The target is a DUF424 domain-containing protein from Caldisphaera.

Target sequence: MSYYINIINLETGEIMISMADKEIIGKKFEQRDGIVIDVDQNFYGSKLVDDEEALIYLKSADILILTGSKIVDMAIKEGIVNPDSVLEINGVKHVQVYKFAF

Starting binder sequence: EEEIIKFHFDIRFKGKRKYPSMDAIVYRNEDGSLDIELTVRTSDGDEYVKKVNVPPSDARSIDDIPLAVAEKLTEFVREIERR

Here is the predicted structure of the unmutated complex.
């Protein structure tokens, strides 16, 4: 089990899924200019999934919030994430993907 | 107000990328709130802009901002699609 996952249903009907690499949960990454990634377990969830299940969620969500090099690199490899959209703060990769059905 | 990050969103429609880019620029105001300027650029050169204010209680981390704005962003994109 390599990734934490949370599933959030928006009032507008979209499914938002947040995932973080297991190893960075609960950590805070900060740059000098005050930019912060806070890998909060309440936001990324307490459920753990492996690579195979994570990939199913990556393909099914309407909105993806991904933090950590392992989950982000998987999403890039699978063509789900545009590498140009990846933010890197203090060695941590982060990306947001919006997949609209209309 | 002070710009803290420029962020490029990956936007897809029905598995295809319809808009070439969507940027979010995050500004920090003196009261600790954030202004998030969303810009959608279409392939034919049109630009649509929306600004969202996030109160300080919701503006502690860049990775939880989407929760604060996700419905507004979704509605913004739907509005553009109806035009």
């Amino acid at each position: 089990m390599s990734y934490y996952i949370n599933i959030i249903n928006l009032e507008t009907g979209e499914i938002m899924i947040s995932m973080a690499d297991k190893e960075i949960i609960g950590k805070k990454f900060e740059q000098r200019d005050g930019i912060v990634i806070d890998v909060d377990q309440n936001f990324y969830g307490s459920k753990l999934v492996d690579d195979e299940e994570a990939l199913i969620y990556l393909k099914s969500a309407d909105i993806l919030i991904l933090t950590g090099s392992k989950i982000v690199d998987m999403a890039i490899k699978e063509g789900i994430v545009n590498p140009d959209s990846v933010l890197e703060i203090n060695g941590v990769k982060h990306v947001q993907v919006y997949k609209f059905a209309f | 107000e002070e710009e803290i990050i420029k962020f490029h969103f990956d936007i897809r429609f029905k598995g295809k990328r319809k808009y070439p880019s969507m940027d979010a620029i995050v500004y920090r105001n003196e009261d600790g709130s954030l202004d998030i300027e969303l810009t959608v650029r279409t392939s034919d050169g049109d630009e649509y802009v929306k600004k969202v204010n996030v109160p300080p209680s919701d503006a502690r981390s860049i990775d939880d901002i989407p929760l604060a704005v996700a419905e507004k962003l979704t509605e913004f994109v739907r509005e553009i699609e109806r035009r």

Every effect on binding described here is a computational estimate made on modelled structures; neither the structures nor the effects have been measured.

## Phe7 to Leu, Arg28 to Lys, Ile62 to Val

The first variant carries three replacements in the starting binder, which serves as the working design. Phe7, on the first strand, packs against target residues Leu87 and Gln96. Arg28, on the third strand, uses its side chain to hydrogen-bond the backbone of target Gly34. Ile62, at the start of the helix, packs on target Ile37 and pairs through its backbone with Val36.

So, the triple variant versus the working design: it is predicted to bind far more weakly, and the working design stays as it was. The model gives no reliable placement for the new side chains. All three replacements are conservative, and nothing here separates their effects.

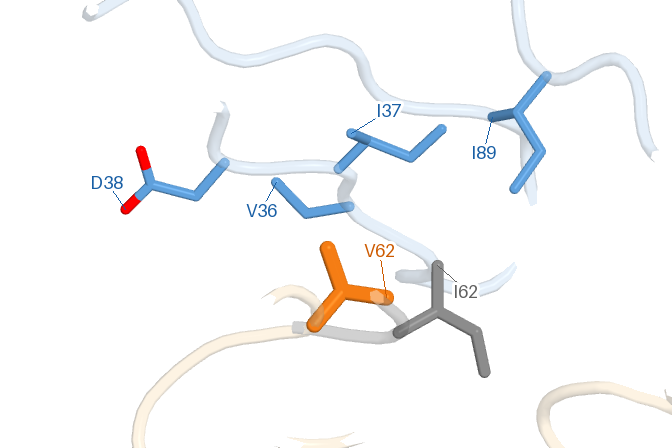
Ile62 to Val, with the old side chain in gray, the new one in orange and target residues Val36, Ile37, Asp38 and Ile89 in blue. In every panel, a dashed line is a polar contact in that particular model; the discussion ignores those that don't recur across predictions.

## Asp10 to Asn

Asp10 sits on the binder's second strand, at the center of a dense set of contacts. Its side chain hydrogen-bonds the backbone of target Asn82 and packs on Asn82 and Val97, while its backbone pairs with Gln96 and Tyr98. The replacement, Asn, is nearly the same size but carries no charge.

The model says that Asp10 to Asn greatly weakens the interface with the target, so Asp10 is kept. The variant's pose is too uncertain to show which contacts survive. Since size hardly changes, the lost negative charge is a plausible cause.

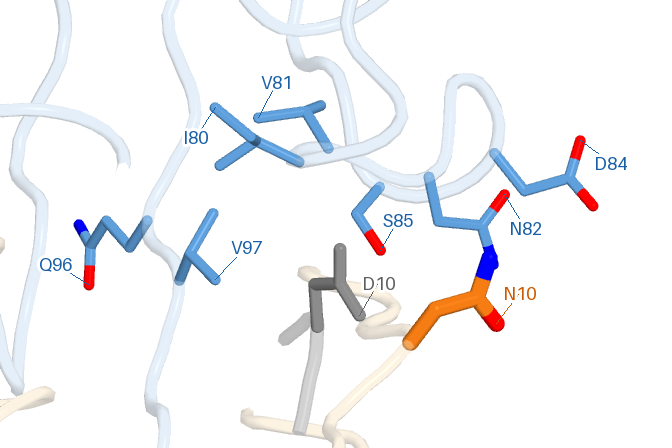
Asp10 to Asn, laid onto the earlier design's pose, near target residues Asn82, Ser85, Gln96 and Val97.

## Asp10 to Trp

The same residue, with the same contacts to target Asn82, Val97, Gln96 and Tyr98, is now replaced by Trp, which is large, aromatic and uncharged.

Per the model, binding after Asp10 to Trp moves sharply downward relative to the working design, which is left unchanged. Again no dependable set of new contacts emerges. Trp removes the charge and adds much bulk, and either could plausibly disturb a site that holds a small acidic side chain.

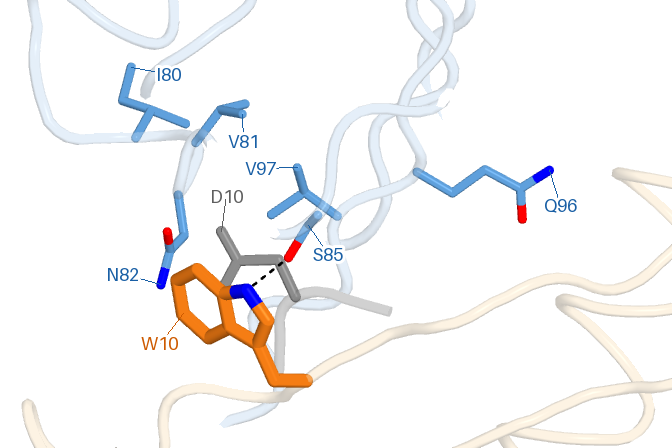
Asp10 to Trp, near target residues Asn82, Ser85, Gln96 and Val97.

## Glu71 to Ser, Arg78 to Ser

Both replacements lie on the helix. Glu71 hydrogen-bonds the backbone of target Glu11 through its side chain and packs on Glu11 and Thr12, although its negative charge also lies close to that of Glu11. Arg78 forms a salt bridge with target Glu14 and packs on Phe102. Ser is small and neutral at either position.

For this double variant, we'd expect binding to be weaker than the working design's, and neither replacement is carried forward. The modelled pose is not firm enough to describe new contacts. Ser cannot form the salt bridge to Glu14, which may contribute, but the pair alone cannot divide the effect between the two positions.

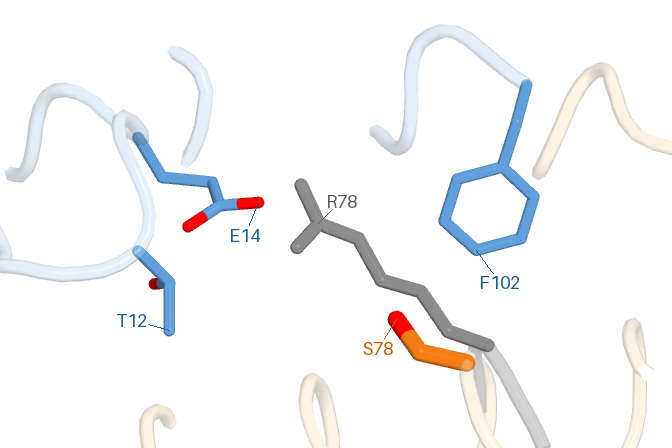
Arg78 to Ser, laid onto the earlier design's pose, near target residues Thr12, Glu14 and Phe102.

## Asp10 to Gln, Ile11 to Asp, Arg78 to Gln

This variant returns to Asp10, with its hydrogen bond to the backbone of target Asn82, and to Arg78, with its salt bridge to target Glu14. It also changes Ile11, a second-strand residue that packs on target Phe100. Gln is neutral at positions 10 and 78, while Asp puts a charge where Ile11 was greasy.

So, the triple variant versus the working design: the prediction is much weaker binding, and all three original residues remain. The new contacts cannot be read with confidence. A charged side chain facing aromatic Phe100 is a likely liability, but its share of the loss is not isolated.

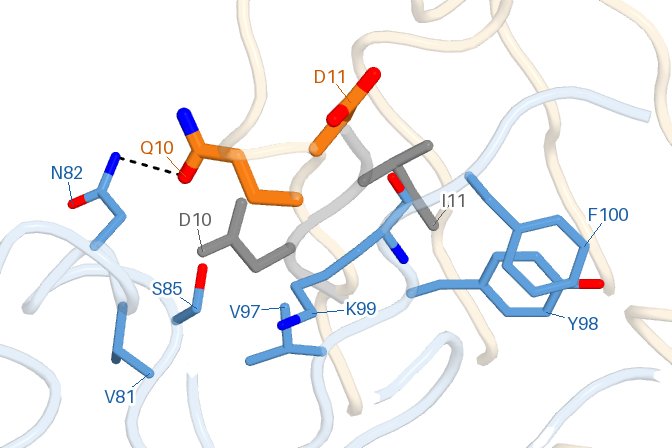
Asp10 to Gln and Ile11 to Asp, near target residues Asn82, Val97, Tyr98 and Phe100.

## Arg78 to Ser

Here Arg78 to Ser is made alone. As before, the old side chain bridges to target Glu14 and packs on target Phe102.

The model says that this single replacement weakens the interface with the target by a large margin, and Arg78 stays. The pose remains unresolved, but the position is now isolated: losing Arg78 is enough to do harm. Ser has neither the positive charge to pair with Glu14 nor the length to replace Arg's reach. The earlier double variant is predicted to suffer less than this one, so Glu71 to Ser does not appear to add to the damage.

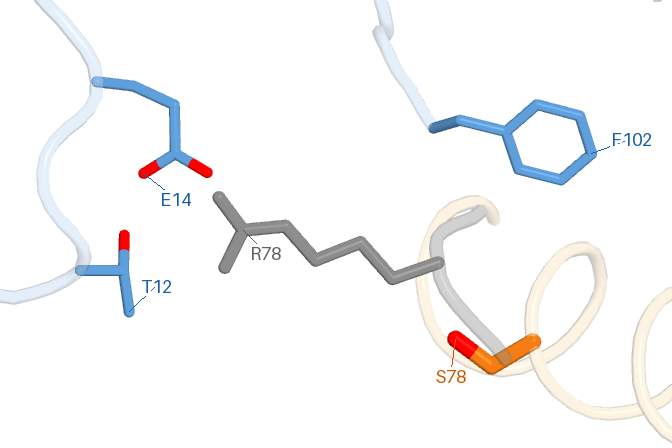
Arg78 to Ser, near target residues Thr12, Glu14 and Phe102.

## Lys14 to Leu, Val77 to Ala

Lys14, in the loop after the second strand, pairs through its backbone with target Phe100. Val77, on the helix, packs on target Phe100 and Phe102. Leu makes position 14 hydrophobic, and Ala trims position 77.

Per the model, binding after these replacements moves downward relative to the working design, so both are dropped. No trustworthy new contacts are available. Ala offers less surface to the two aromatic residues than Val does, which may matter, though the contribution of Leu14 is unknown.

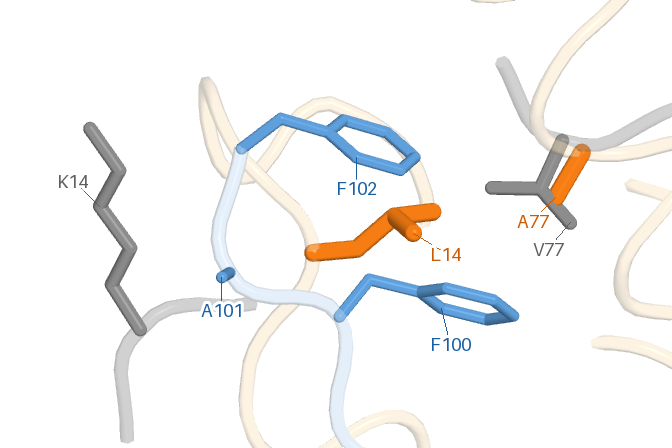
Lys14 to Leu and Val77 to Ala, laid onto the earlier design's pose, near target residues Phe100, Ala101 and Phe102.

## Phe9 to Leu, Ile62 to Pro, Asp63 to Asn

Phe9 packs on target Tyr98. Ile62 packs on target Ile37 and pairs through its backbone with Val36. Asp63, its neighbor on the helix, hydrogen-bonds Tyr44 and the backbone of Asp38, and packs on Ile37 and Tyr44.

For this triple variant, we'd expect binding to be stronger than the working design's, and it becomes the new working design. Leu9 touches Gln96 as well as Tyr98, Pro62 packs on Ile35 and Asp38, and Asn63 keeps the hydrogen bond to the backbone of Asp38 while packing on Phe43. Some contacts of Ile5 and His8 disappear. One plausible factor is that Asn63 keeps its hydrogen bond without placing a negative charge near Asp38, but the three effects cannot be separated.

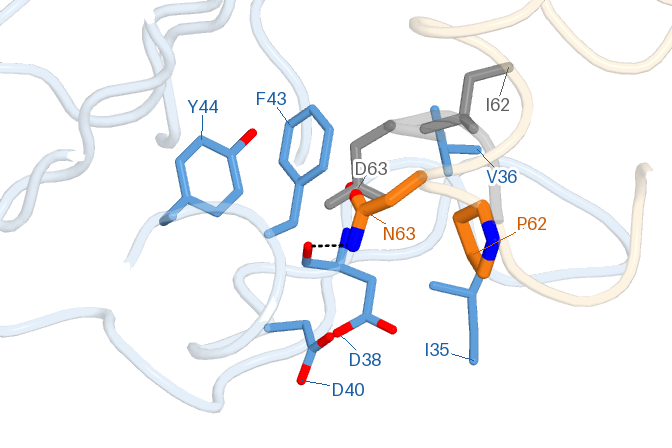
Ile62 to Pro and Asp63 to Asn, with the old binder laid onto the new pose, near target residues Ile35, Asp38, Phe43 and Tyr44.

## Asn63 to Ile, Pro66 to His, Thr74 to Lys

All three positions face the target from the helix. Asn63 hydrogen-bonds the backbone of target Asp38 and packs on Phe43, Pro66 packs on Ile65, and Thr74 packs on Glu14.

So, this variant versus the working design: it is predicted to bind more weakly, and it is set aside. The binder shifts in the model. Ile63 packs on Ile8 and Phe43, His66 gains a hydrogen bond to Gln96 and packs on Phe43 and Ile65, and Lys74 lies against Phe100 and Phe102. Ile63 cannot replace the side-chain hydrogen bond to Asp38, a possible cost that the new contacts do not repay.

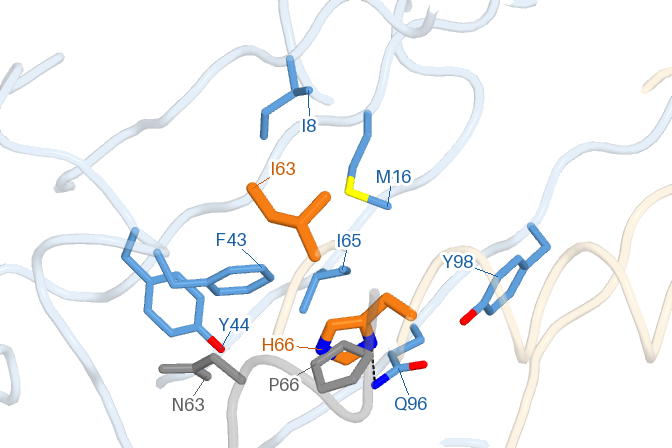
Asn63 to Ile and Pro66 to His, near target residues Ile8, Phe43, Ile65 and Gln96.

## Asp10 to Pro

Asp10 still hydrogen-bonds the backbone of target Asn82 and pairs through its own backbone with target Gln96 and Tyr98. Pro has no charge, and its ring leaves no backbone N-H to donate.

The model says that Asp10 to Pro weakens the interface with the target, and Asp10 is retained. This time the contacts can be read: Pro10 packs only on Ser85, and the hydrogen bonds to Asn82, Gln96 and Tyr98 are gone. Lys14 also loses its backbone pairing with Phe100. Pro's inability to supply these polar contacts probably explains much of the decline.

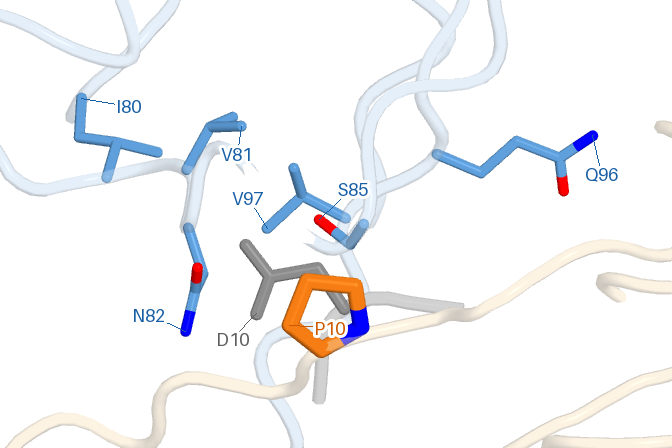
Asp10 to Pro, near target residues Asn82, Ser85, Gln96 and Val97.

## Lys14 to Asn

In the working design, Lys14 pairs through its backbone with target Phe100 and packs on target Ala101. Asn is shorter, and polar without being charged.

Per the model, binding after Lys14 to Asn moves upward relative to the working design, and Asn14 is carried forward. Its own contacts with Phe100 and Ala101 are unchanged, while Phe7 now also touches Gln96. These small differences do not really explain the gain.

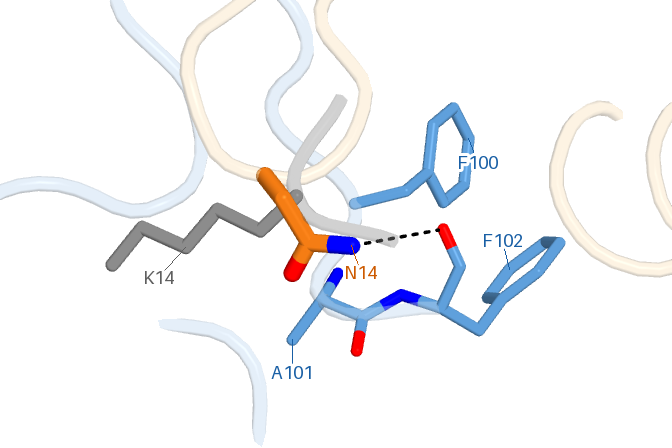
Lys14 to Asn, near target residues Phe100, Ala101 and Phe102.

## His8 to Pro, Phe13 to Val

His8, on the first strand, packs on target Ser85. Phe13, on the second, packs on target Phe100 and Phe102. Pro is compact and uncharged, and Val keeps position 13 hydrophobic with a smaller side chain.

For this double variant, we'd expect binding to be stronger than the working design's, and both replacements are kept. Pro8 and Val13 touch the same target residues as their predecessors. Around them, Arg12 gains a hydrogen bond to the backbone of Gly79 but no longer packs on Lys99, and Leu9 moves from Tyr98 to Gln96. The smaller Val evidently suffices against the two Phe residues, but the contacts do not show which replacement helps.

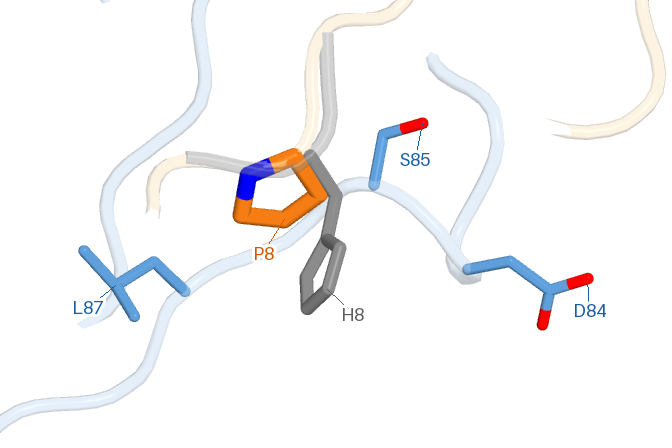
His8 to Pro, near target residues Asp84, Ser85 and Leu87.

## Pro66 to Ser

Pro66, on the helix, packs on target Ile65. Ser is small and polar.

So, the Pro66 to Ser variant versus the working design: weaker binding is predicted, and Pro66 stays. Ser66 hydrogen-bonds Gln96 but no longer packs on Ile65. Elsewhere, Arg78 gains its salt bridge with Glu14, and Leu73 loses contact with Phe100. The new polar contact probably does not make up for the hydrophobic one.

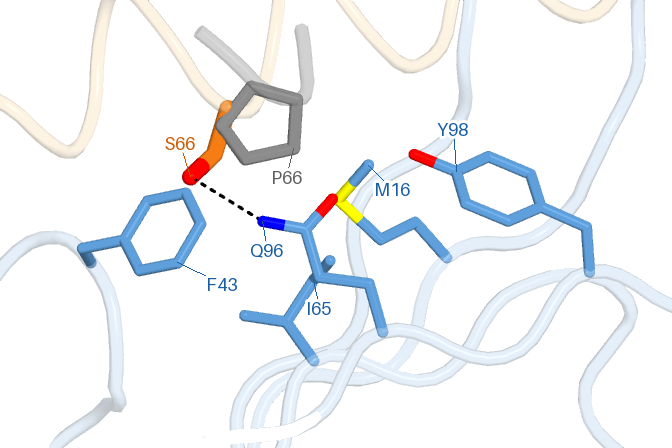
Pro66 to Ser, near target residues Phe43, Ile65 and Gln96.

## Pro8 to Lys, Asp10 to Asn, Pro62 to Phe

Pro8 packs on target Ser85. Asp10 hydrogen-bonds the backbone of target Asn82 and packs on Asn82, Ser85 and Val97. Pro62 packs on target Ile35, Val36 and Asp38.

The model says that these replacements together weaken the interface with the target severely, and none is adopted. Lys8 stays against Ser85, and Phe62 moves to Leu87 and His94. Asn10 hydrogen-bonds Ser85 and the backbones of Asn82 and Gln96, and keeps its strand pairing. A well-bonded Asn10 in a poor variant fits the idea that Asp's charge matters, though the other two replacements may share the blame.

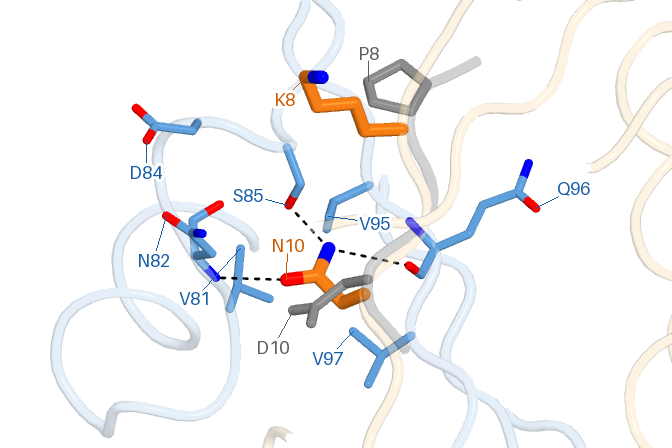
Pro8 to Lys and Asp10 to Asn, near target residues Asn82, Ser85, Gln96 and Val97.

## Lys6 to Glu, Asn14 to Ser

Lys6, on the first strand, has only marginal contact with target Leu87. Asn14 pairs through its backbone with target Phe100, and its side chain hydrogen-bonds the backbone of Phe102.

Per the model, binding after this pair of replacements moves downward relative to the working design, which is retained. Glu6 has no lasting contact. Ser14 keeps the backbone pairing but loses the hydrogen bond to Phe102, and nearby packing by Ile11, Val13 and Arg17 is lost too. The shorter Ser may not reach as Asn does, although the charge reversal at position 6 could also contribute.

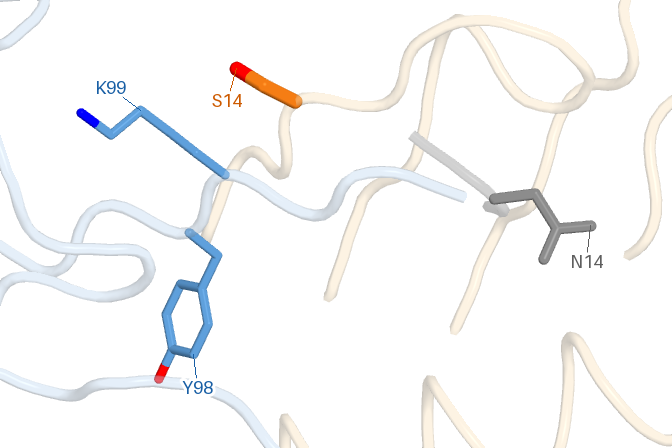
Asn14 to Ser, with the old binder laid onto the new pose, near target residues Tyr98 and Lys99.

## Glu2 to Asp, Val77 to Gln

Glu2, near the start of the binder, has no lasting contact with the target. Val77 packs on target Phe100 and Phe102. Asp keeps the charge at position 2, while Gln makes position 77 polar.

For this variant, we'd expect binding to be much weaker than the working design's, and both original residues stay. Asp2 remains without a stable contact. Gln77 keeps Phe102 but loses Phe100, and Arg78 no longer packs on Phe102. Polar Gln is probably a poor match for this aromatic surface, which makes position 77 the likelier culprit, though not a proven one.

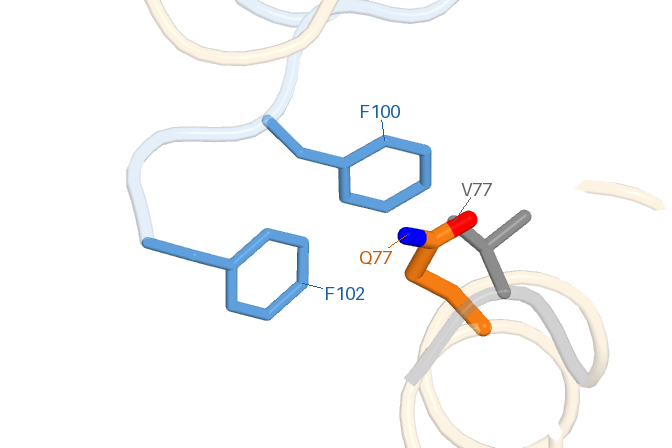
Val77 to Gln, near target residues Phe100 and Phe102.

## Pro66 to Val

Position 66 is changed once more. Pro66 packs on target Ile65, and Val is hydrophobic and branched.

So, the Pro66 to Val variant versus the working design: it is predicted to bind more tightly, and Val66 is carried forward. Val66 packs on both Phe43 and Ile65. Arg78 gains its salt bridge with Glu14 and Leu73 loses Phe100, just as with Ser66, so the telling difference probably lies at position 66 itself, where a hydrophobic side chain suits its hydrophobic neighbors.

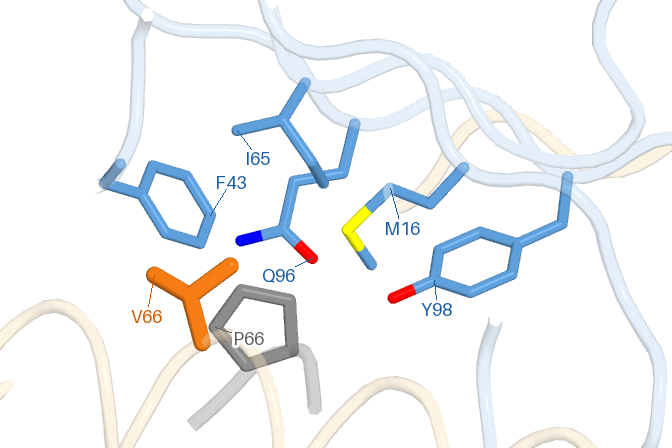
Pro66 to Val, near target residues Phe43, Ile65 and Gln96.

## The final design

This last variant is the best overall, with predicted binding far stronger than the starting binder's. It combines His8 to Pro, Phe9 to Leu, Phe13 to Val, Lys14 to Asn, Ile62 to Pro, Asp63 to Asn and Pro66 to Val.

Final binder sequence: EEEIIKFPLDIRVNGKRKYPSMDAIVYRNEDGSLDIELTVRTSDGDEYVKKVNVPPSDARSPNDIVLAVAEKLTEFVREIERR

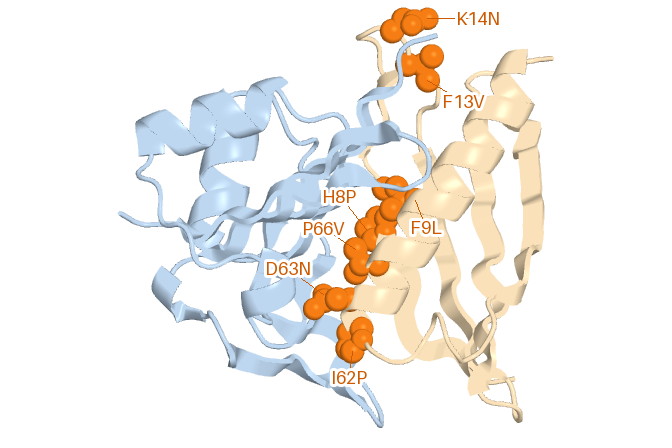
The whole final complex, with the target in pale blue, the binder in pale orange and the side chains that differ from the start as orange spheres.

## What this target wants from a binder

The predictions favor an acidic residue at binder position 10, hydrogen-bonded to the backbone of target Asn82 and set in a strand that pairs with Gln96 and Tyr98. Asn, Trp and Pro each do harm there as single replacements, and Gln appears only in a poor combination. The shared loss is the negative charge, so even a close neutral mimic is best avoided.

On the helix, position 78 calls for a long, positively charged side chain that can reach target Glu14 and lie against Phe102. Ser alone is costly there. Position 77 appears to want a compact hydrophobic residue against Phe100 and Phe102; both Ala and Gln come with losses, but always beside another replacement.

Position 66 gives the clearest lesson in matching character. Facing target Phe43 and Ile65, Val is favored over Pro, and Pro over Ser, even though Ser gains a hydrogen bond. Nearby, Pro62 and Asn63 belong to a favorable combination, with Asn63 bonded to the backbone of Asp38. Replacing either later accompanies a loss, but neither has been tested alone.

At the edge of the second strand, Asn is favored over Lys at position 14, and Val13 is adequate against Phe100 and Phe102. Ser14 and Leu14 appear only in weaker pairs. Charge at position 11, facing Phe100, also looks unwise, with the same reservation.

Overall, the predictions favor hydrophobic side chains against the target's Phe and Ile surfaces, and charge only where it has a definite partner. A new hydrogen bond is not, by itself, a sign of a better design.